Designing a minibinder against a cytochrome b5 heme-binding domain

The target was a eukaryotic protein containing a cytochrome b5 heme-binding domain. Its site was a patch of helices and loops, with aromatic and aliphatic side chains lying among charged ones.

Target sequence: MERRLGAVELSKYNGRDEAPIYISVKGVVYDCSAAAEFYGPGASYHVFAGKEVSRCLAKMLISDEEANAGWCNLTEEHREALDEWSAKYNEKYPVVGRFLPDDQFEERGAAMEP

Starting binder, 70 residues: SDDDEDFRKFIFKQLAKQVVRLMEKKGFSEKKIEKVEELLVRLYKKAGKKYPFFPPNIDDFVNELLKEVN

The two are predicted to dock like this:
Amino acid sequence: MERRLGAVELSKYNGRDEAPIYISVKGVVYDCSAAAEFYGPGASYHVFAGKEVSRCLAKMLISDEEANAGWCNLTEEHREALDEWSAKYNEKYPVVGRFLPDDQFEERGAAMEP
Amino acid sequence: SDDDEDFRKFIFKQLAKQVVRLMEKKGFSEKKIEKVEELLVRLYKKAGKKYPFFPPNIDDFVNELLKEVN
């Protein structure tokens, strides 16, 4: 069976305490452990580790304020950027499974700036 | 590594696209946009193996770049 990871389960895989680094992009969870220079504790992009980051990548935000939130309201420009990021992640990193959004996921995203 | 360089280049390209799109939306001339693109290329080359940053505020970043080209 394909692994399905909600936000709480995904957050365990943040590179701390020798945990792997998992990151979700467009609902696909990638194993980014080989890229600890980017995502490990103390690294520039560590805020993404263990989170769904579609909005963050689309808008180029180094912040968890828009993590774990739906991306249906992105502008056309931001969605194009997100699709390019998704393709890059799929090229570079193995797939672990799928992100399982909670009941508030889409509402949180809809309340955010596109 | 070469994989890290490829990823750094990808990040830089994404940043450059965001800057250009914002400048176009704000009505800057093609010549001004080209000067900012040239500055971005120079900054990327000077960074070496450092990771490109995501600016905390893209508008502020563009304003800083404009100061450097003028």
């Amino acid at each position: 069976m394909e692994r399905r990871l909600g936000a709480v389960e995904l957050s365990k895989y943040n590179g701390r305490d020798e945990a792997p680094i998992y990151i979700s992009v467009k609902g696909v969870v990638y194993d980014c452990s080989a890229a600890a220079e980017f995502y490990g504790p103390g690294a520039s992009y560590h805020v993404f580790a263990g989170k769904e980051v579609s909005r963050c990548l689309a808008k180029m935000l180094i912040s968890d304020e828009e993590a774990n939130a739906g991306w249906c309201n992105l502008t056309e420009e931001h969605r194009e950027a997100l699709d390019e990021w998704s393709a890059k992640y799929n090229e570079k990193y193995p797939v672990v499974g799928r992100f399982l959004p909670d009941d508030q996921f889409e509402e949180r995203g809809a309340a955010m700036e596109p | 590594s070469d994989d890290d360089e490829d990823f750094r280049k990808f990040i830089f390209k994404q940043l450059a696209k965001q800057v250009v799109r914002l400048m176009e939306k704000k009505g800057f001339s093609e010549k001004k946009i080209e000067k900012v693109e040239e500055l971005l290329v120079r900054l990327y080359k000077k960074a070496g193996k450092k990771y490109p940053f995501f600016p905390p505020n893209i508008d502020d970043f563009v304003n800083e770049l404009l100061k450097e080209v003028n």

The binder met this site with its first helix and a loop around positions 51 to 55. Every structure and binding effect here was computed rather than measured. Each variant carried several binder substitutions and was compared with the parent, the best design up to that point.

Variant 1. We began with D3E, D4N and P55V. D3's backbone had hydrogen-bonded to target K92, D4 had sat near the like-charged target E37, and P55 had grazed target M60. The predicted consequence was strengthened binding, and this became the parent. N4 hydrogen-bonded to target E37 and packed against F38, while E3 and V55 made only light contact. Relief of charge repulsion at position 4 probably contributed.

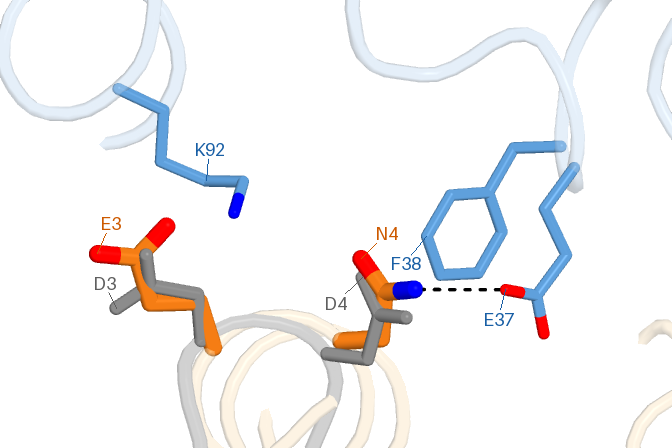
D4N and D3E near target E37, F38 and K92, with old side chains gray, new ones orange and target residues blue. Here and below, any dashes link polar atoms that lie close in one sampled model; the discussion ignores those that don't recur across predictions.

Variant 2. Next came E3D, F7E, R21W and F54S. E3 had brushed target K92, F7 had packed against target F38, W85, K88 and K92, and R21 had met target E77 and E80. F54 had nestled in a hydrophobic pocket of target Y45, F48, L57, M60, L61, I62 and W85. The prediction: essentially no change in binding, so the parent stayed. E7 formed a salt bridge with target K92 and W21 lay against target E77 and A81, but S54 left the pocket nearly empty. Those gains may have compensated, though the contacts do not really explain the tolerance.

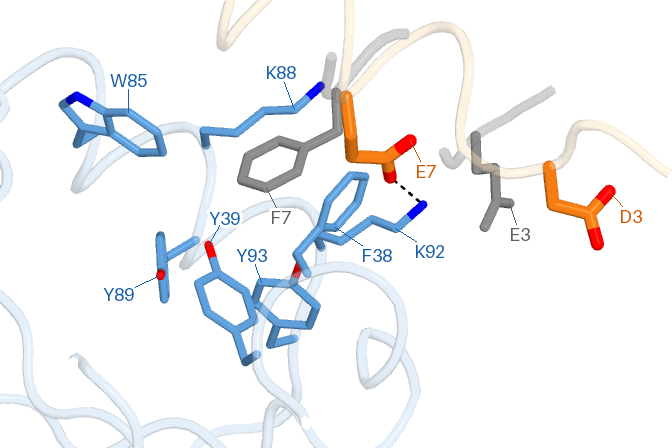
F7E and E3D near target F38, W85, K88 and K92.

Variant 3. This one combined Q14N, Q18N and K50E. Both glutamines had packed against target M60, with Q14 also reaching target W85 and E84, and Q18 the backbone of target A58. K50's backbone had bonded to target S44. Predicted binding worsened sharply. E50 kept its bond, but both asparagines lost the glutamines' hydrogen bonds, probably because they were a carbon too short.

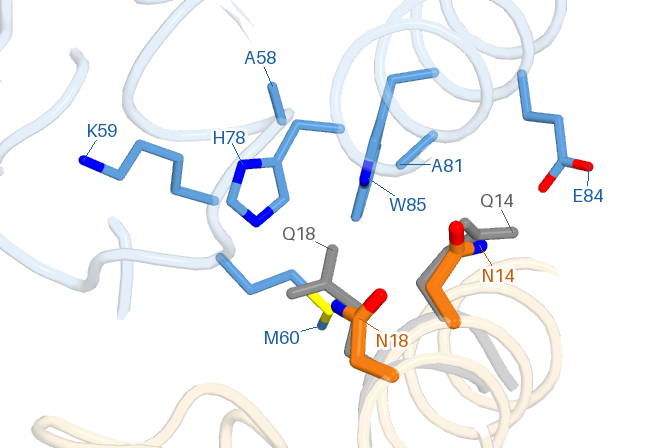
Q14N and Q18N near target A58, M60, E84 and W85.

Variant 4. Here the substitutions were F7L, F10E and R21Q. F7 had spanned target F38, W85, K88 and K92, F10 had covered target E84, W85 and K88, and R21 had paired with target E80. In this model, they appeared to leave the binder much worse at binding. L7 lost the lysines, Q21 lost the salt bridge, and E10 put a negative charge beside target E84, a likely source of repulsion.

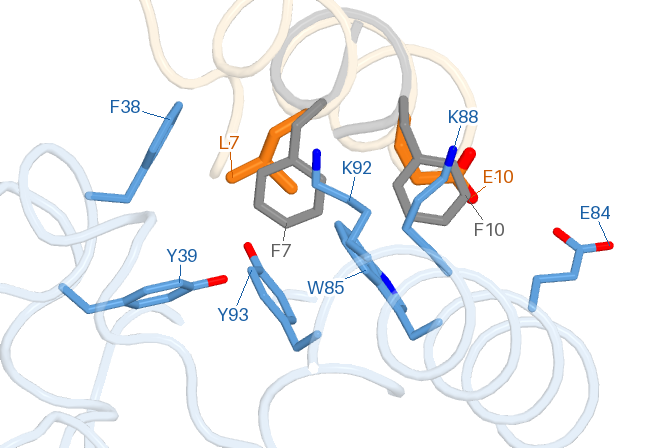
F7L and F10E near target F38, E84, W85 and K88.

Variant 5. F7I, F53Y and F54I replaced three phenylalanines: one beside target F38 and W85, one skimming target Y45 and M60, and one in the pocket. The set was expected to weaken binding greatly. I7 lost target W85, and I54 reached only target S44 and I62. Y53 gained a backbone hydrogen bond to target Y45 while binder P52 lost its own. Branched isoleucine may have fitted the pocket poorly.

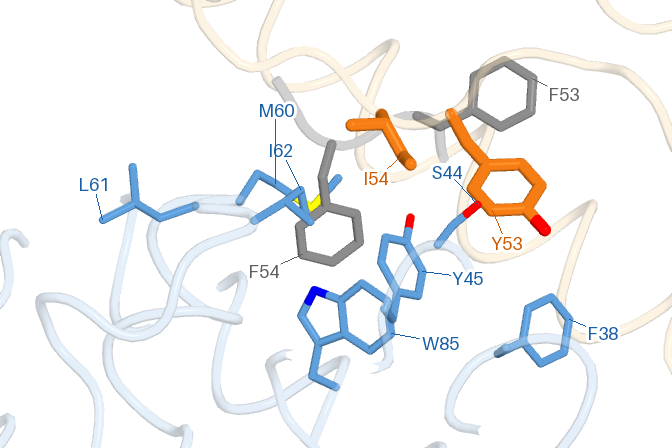
F54I and F53Y near target S44, Y45, M60 and I62.

Variant 6. F7M, Q14R and L15A were built on the same parent. F7 had lain among target F38, W85, K88 and K92, Q14 had hydrogen-bonded to target E84, and L15 had grazed target M60. This was the stronger predicted binder and became the parent. M7 traded target W85 for Y93, and A15 remained peripheral. R14 formed a salt bridge with target E84 while lying along M60, A81 and W85. Arginine's long stem and charged tip plausibly suited that mixed surface, though its share was not isolated.

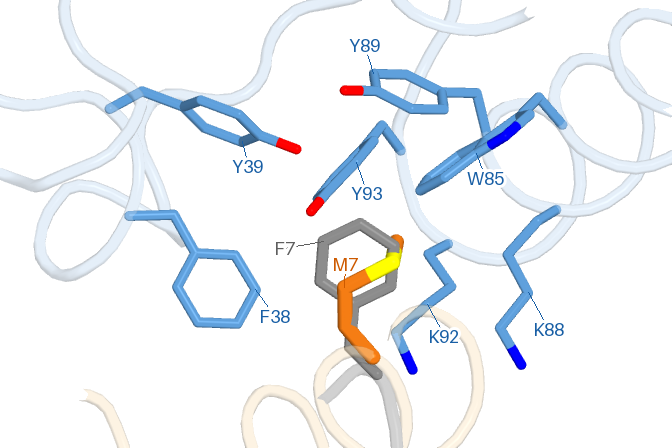
F7M near target F38, W85, K88, K92 and Y93.

Variant 7. Then came I11A, K49P and F54W. I11 had packed against target Y45 and W85, K49 had paired with target E37, and F54 had filled the pocket. The computed consequence was greatly weakened binding. A11 lost target Y45, and P49 lost the salt bridge. W54 hydrogen-bonded to the backbone of target M60 but missed F48, L57, L61 and W85, perhaps being too bulky to enter fully.

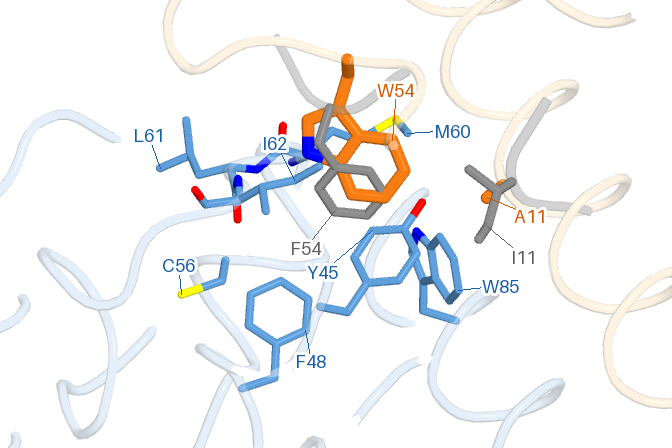
F54W and I11A near target Y45, F48, M60 and W85.

Variant 8. This combined M7I, R14K, K17L and K25M. M7 had reached target Y93, R14 and K17 had paired with target E84, and K25 with target E77. The prediction: a much worse binder. I7 lost target Y93, K14 kept its salt bridge but lost target W85, and L17 and M25 made no lasting contact. Lost packing and lost charge pairs could both have mattered.

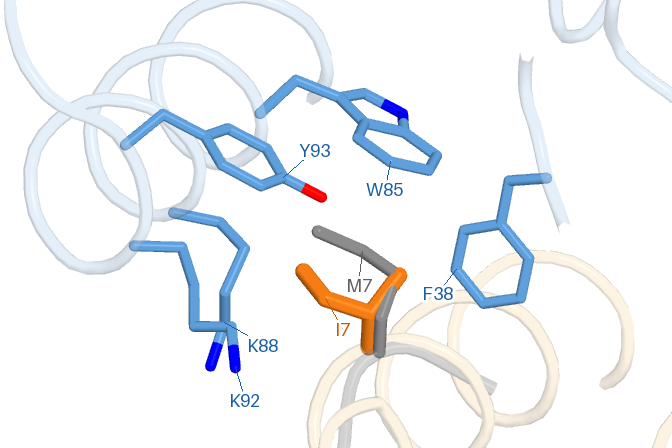
M7I near target F38, K88, K92 and Y93.

Variant 9. Next were N4L, R21V, F54H and V55A. N4 had hydrogen-bonded to target E37, R21 had met target E77 and E80, F54 had occupied the pocket, and V55 had skimmed its rim. Modelled binding worsened steeply. L4 packed without the hydrogen bond, and V21, H54 and A55 made only glancing contacts. Losses in both helix and loop probably added up.

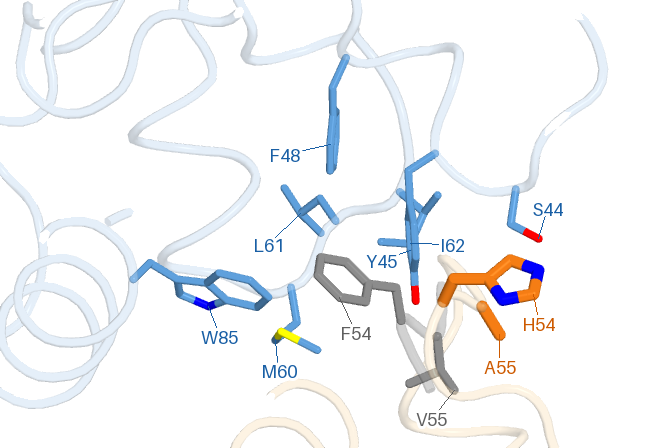
F54H and V55A near target S44, Y45, M60 and I62.

Variant 10. The substitutions were F10M, I11R, R21M and K49L. F10 and I11 had flanked target W85, while R21 and K49 had paired with target E80 and E37, respectively. In this model, the binder appeared far worse at binding. No reliable bound structure emerged, so the new contacts were unknown. A charge at the hydrophobic position 11 was one suspect.

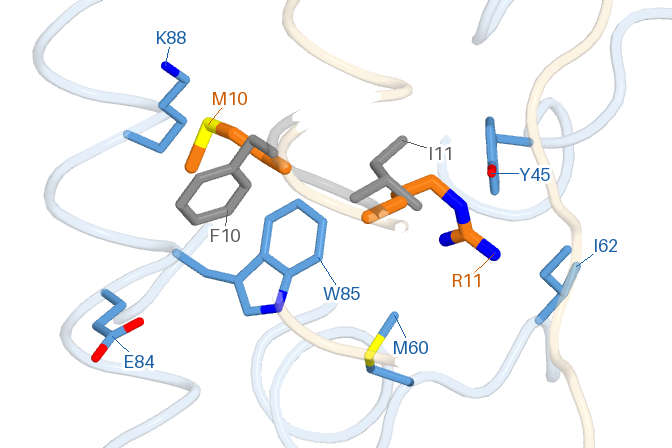
F10M and I11R, laid onto the parent's pose, near target Y45, E84, W85 and K88.

Variant 11. Here we had I11V, Q18M and F54I. I11 had touched target Y45 and W85, Q18 had by now bonded to the backbone of target K59, and F54 had sat in the pocket. These were expected to weaken binding severely. V11 lost target Y45, M18 lost the hydrogen bond, and I54 touched only target Y45 and I62. Keeping hydrophobic character, it seemed, did not guarantee fit.

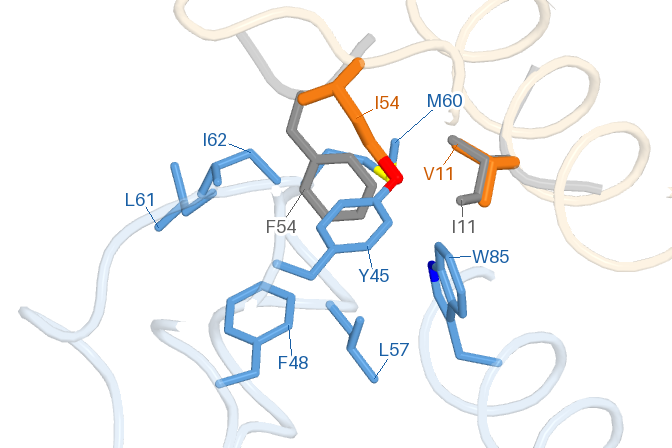
F54I and I11V near target Y45, F48, I62 and W85.

Variant 12. N4D, D6E, K25R and F54L were made together. N4 had bonded to target E37, D6 had paired with target K88 and K92, K25 with target E77, and F54 had filled the pocket. The variant was the weaker predicted binder. E6 and R25 kept their salt bridges, and L54 retained the pocket apart from target L57. D4 restored the like charge beside target E37, which may have added to the cost.

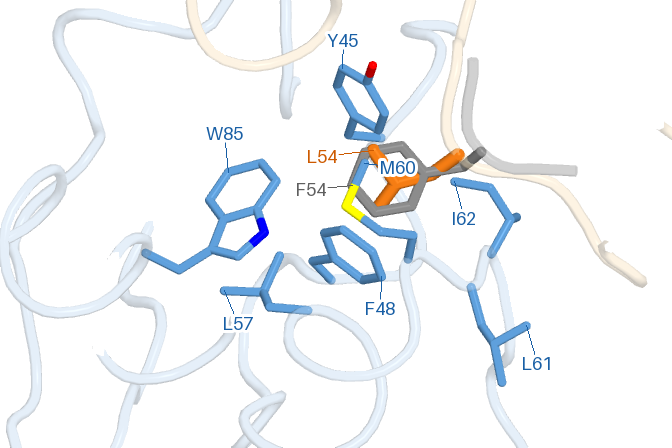
F54L near target Y45, F48, L57, M60 and W85.

Variant 13. This carried E3A, F10Q and F53M. E3 had paired with target K92, F10 had covered target E84, W85 and K88, and F53 had brushed target M60. The predicted consequence was much weaker binding. A3 lost the salt bridge, Q10 lost target E84, and M53 stayed marginal. A polar side chain probably covered the tryptophan's surroundings less well than a ring.

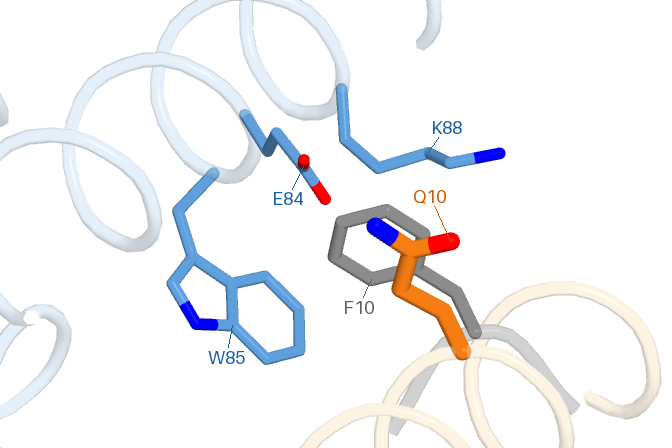
F10Q near target E84, W85 and K88.

Variant 14. Next came M7F, F10V, I11T and P52L. The old helix residues had together covered target F38, Y45, W85 and their neighbors, and P52 had packed against and backbone-bonded to target Y45. The prediction: a far worse binder, with no dependable placement on the target. Since earlier parents had carried F7, the other substitutions were likelier causes.

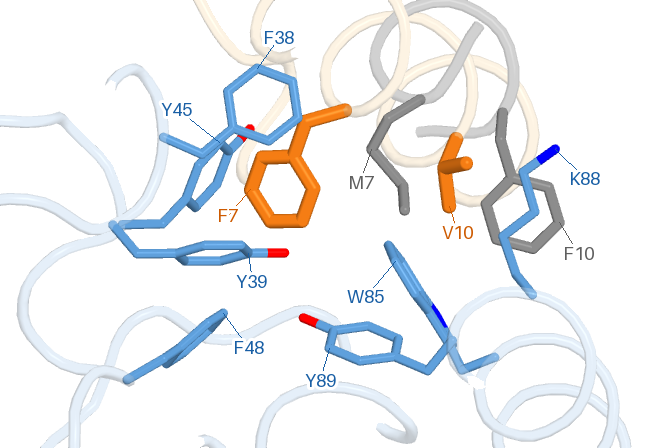
M7F and F10V, laid onto the parent's pose, near target F38, Y45, W85 and K88.

Variant 15. The set was N4S, D6R, A15V and K25R. N4 had bonded to target E37, D6 had paired with target K88 and K92, A15 had grazed target M60, and K25 had paired with target E77. Predicted binding worsened drastically, and the complex could not be modelled with confidence. R6 might have repelled the lysines, but that remained a guess.

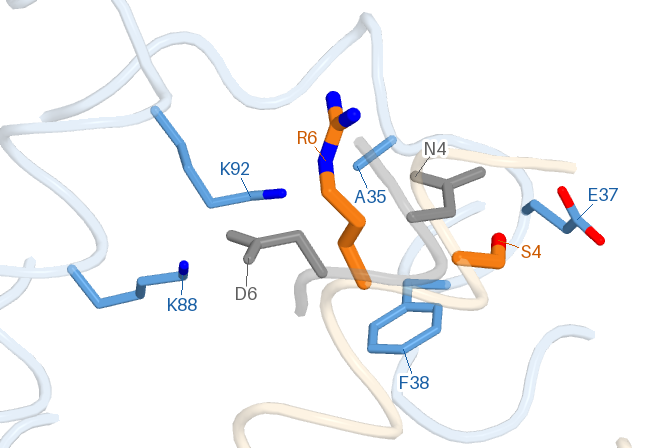
N4S and D6R near target E37, F38, K88 and K92.

Variant 16. Then came M7D, R8Y, Q18A and K25R. M7 had reached target Y93, R8 and K25 had paired with target E37 and E77, and Q18 had bonded to target K59. In this model, the binder appeared much worse at binding. D7 paired with target K88 and K92 but lost Y93, Y8 only hydrogen-bonded to target E37, and A18 lost its bond. Since variant 2 had tolerated an acid at position 7, charge alone was an unlikely explanation.

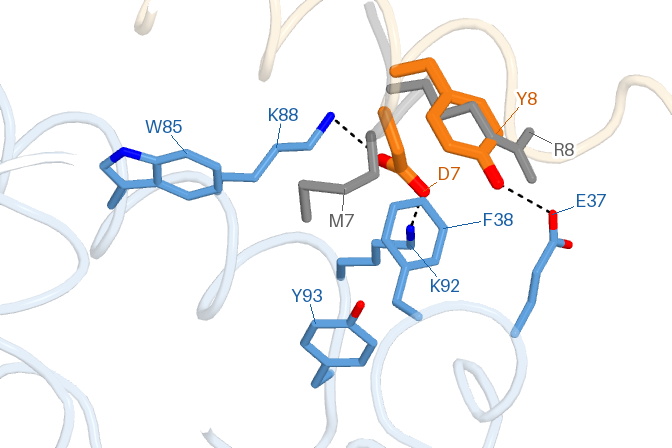
M7D and R8Y near target E37, F38, K88 and K92.

Variant 17. This combined D6E, A16V, R21F and K46E. D6 had paired with target K88 and K92 while near E91, R21 had met target E77 and E80, and A16 and K46 had made no lasting contact. The set was expected to improve binding and became the parent. E6 drew away from those charges, F21 rested on target E77, and binder V55 gained backbone hydrogen bonds to target M60 and I62. Those bonds had also appeared in variants predicted to be weaker, so the contacts did not settle the cause.

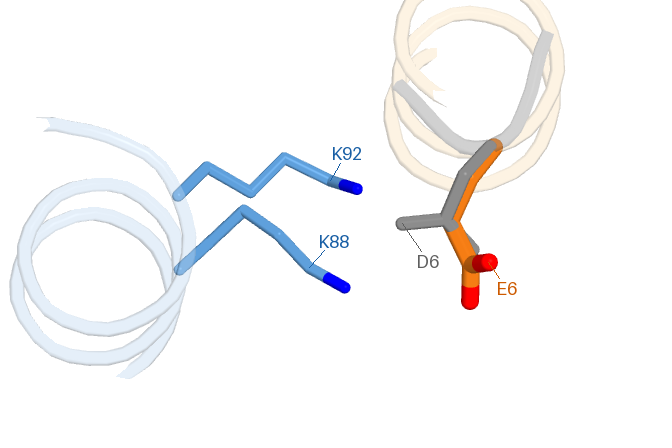
D6E near target K88 and K92.

Variant 18. R8L, Q18N, F21R and F54Y followed. R8 had paired with target E37, Q18 had bonded to target K59, F21 had rested on target E77, and F54 had filled the pocket. This was by far the weaker predicted binder. L8 and N18 lost their polar contacts, R21 still touched target E77, and Y54 met only target L61. The hydrophobic pocket may have excluded the added hydroxyl.

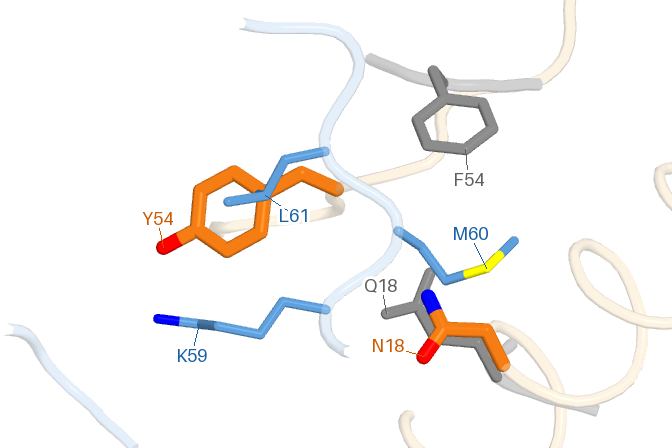
F54Y and Q18N near target K59, M60 and L61, with the old binder laid onto the new pose.

Variant 19. Here the substitutions were K45I, F54M and P56K. Binder K45 had made no lasting contact, F54 had occupied the pocket, and P56 had skimmed target L61 and I62. The computed consequence was weakened binding. I45 and K56 added no contacts, M54 kept the pocket except target L61, and binder P52 lost its bond to target Y45. Methionine, like leucine, seemed only a partial stand-in for the ring.

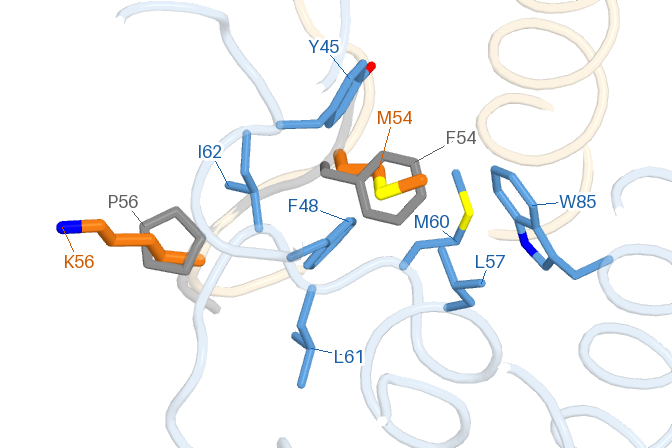
F54M and P56K near target Y45, F48, L61 and I62.

The best design was variant 17, which also carried the substitutions of variants 1 and 6. Its interface was modelled with confidence, and it was predicted to bind far better than the start.

Final sequence: SDENEEMRKFIFKRAVKQVVFLMEKKGFSEKKIEKVEELLVRLYKEAGKKYPFFVPNIDDFVNELLKEVN

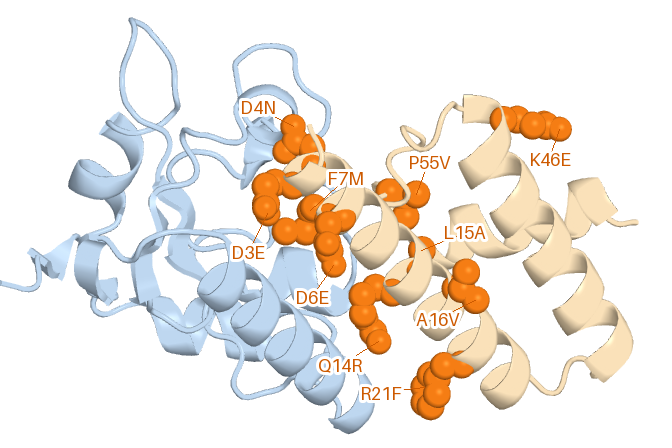
The final complex, with the target pale blue, the binder pale orange and side chains that differ from the start as orange spheres.

So what did this target want? With no substitution tested alone, the lessons were patterns. The predictions favored a hydrophobic core of binder F10 and I11 around target W85, with M7 reaching target F38 and Y93. They favored phenylalanine at loop position 54, in the pocket lined by target Y45, F48, L57, M60, L61, I62 and W85, with binder P52 and V55 bonding through their backbones. Every variant replacing F54 was predicted to be weaker, apart from the unexplained serine case.

Around that core, the predictions favored neutral N4 and positive R8 by target E37, R14 and K17 by target E84, and Q18, long enough to reach the target backbone. An aromatic ring at position 21 was compatible with target E77. They argued against acids at binder positions 4 and 10, against shrinking or charging position 11, and against replacing Q18, even with a close chemical relative.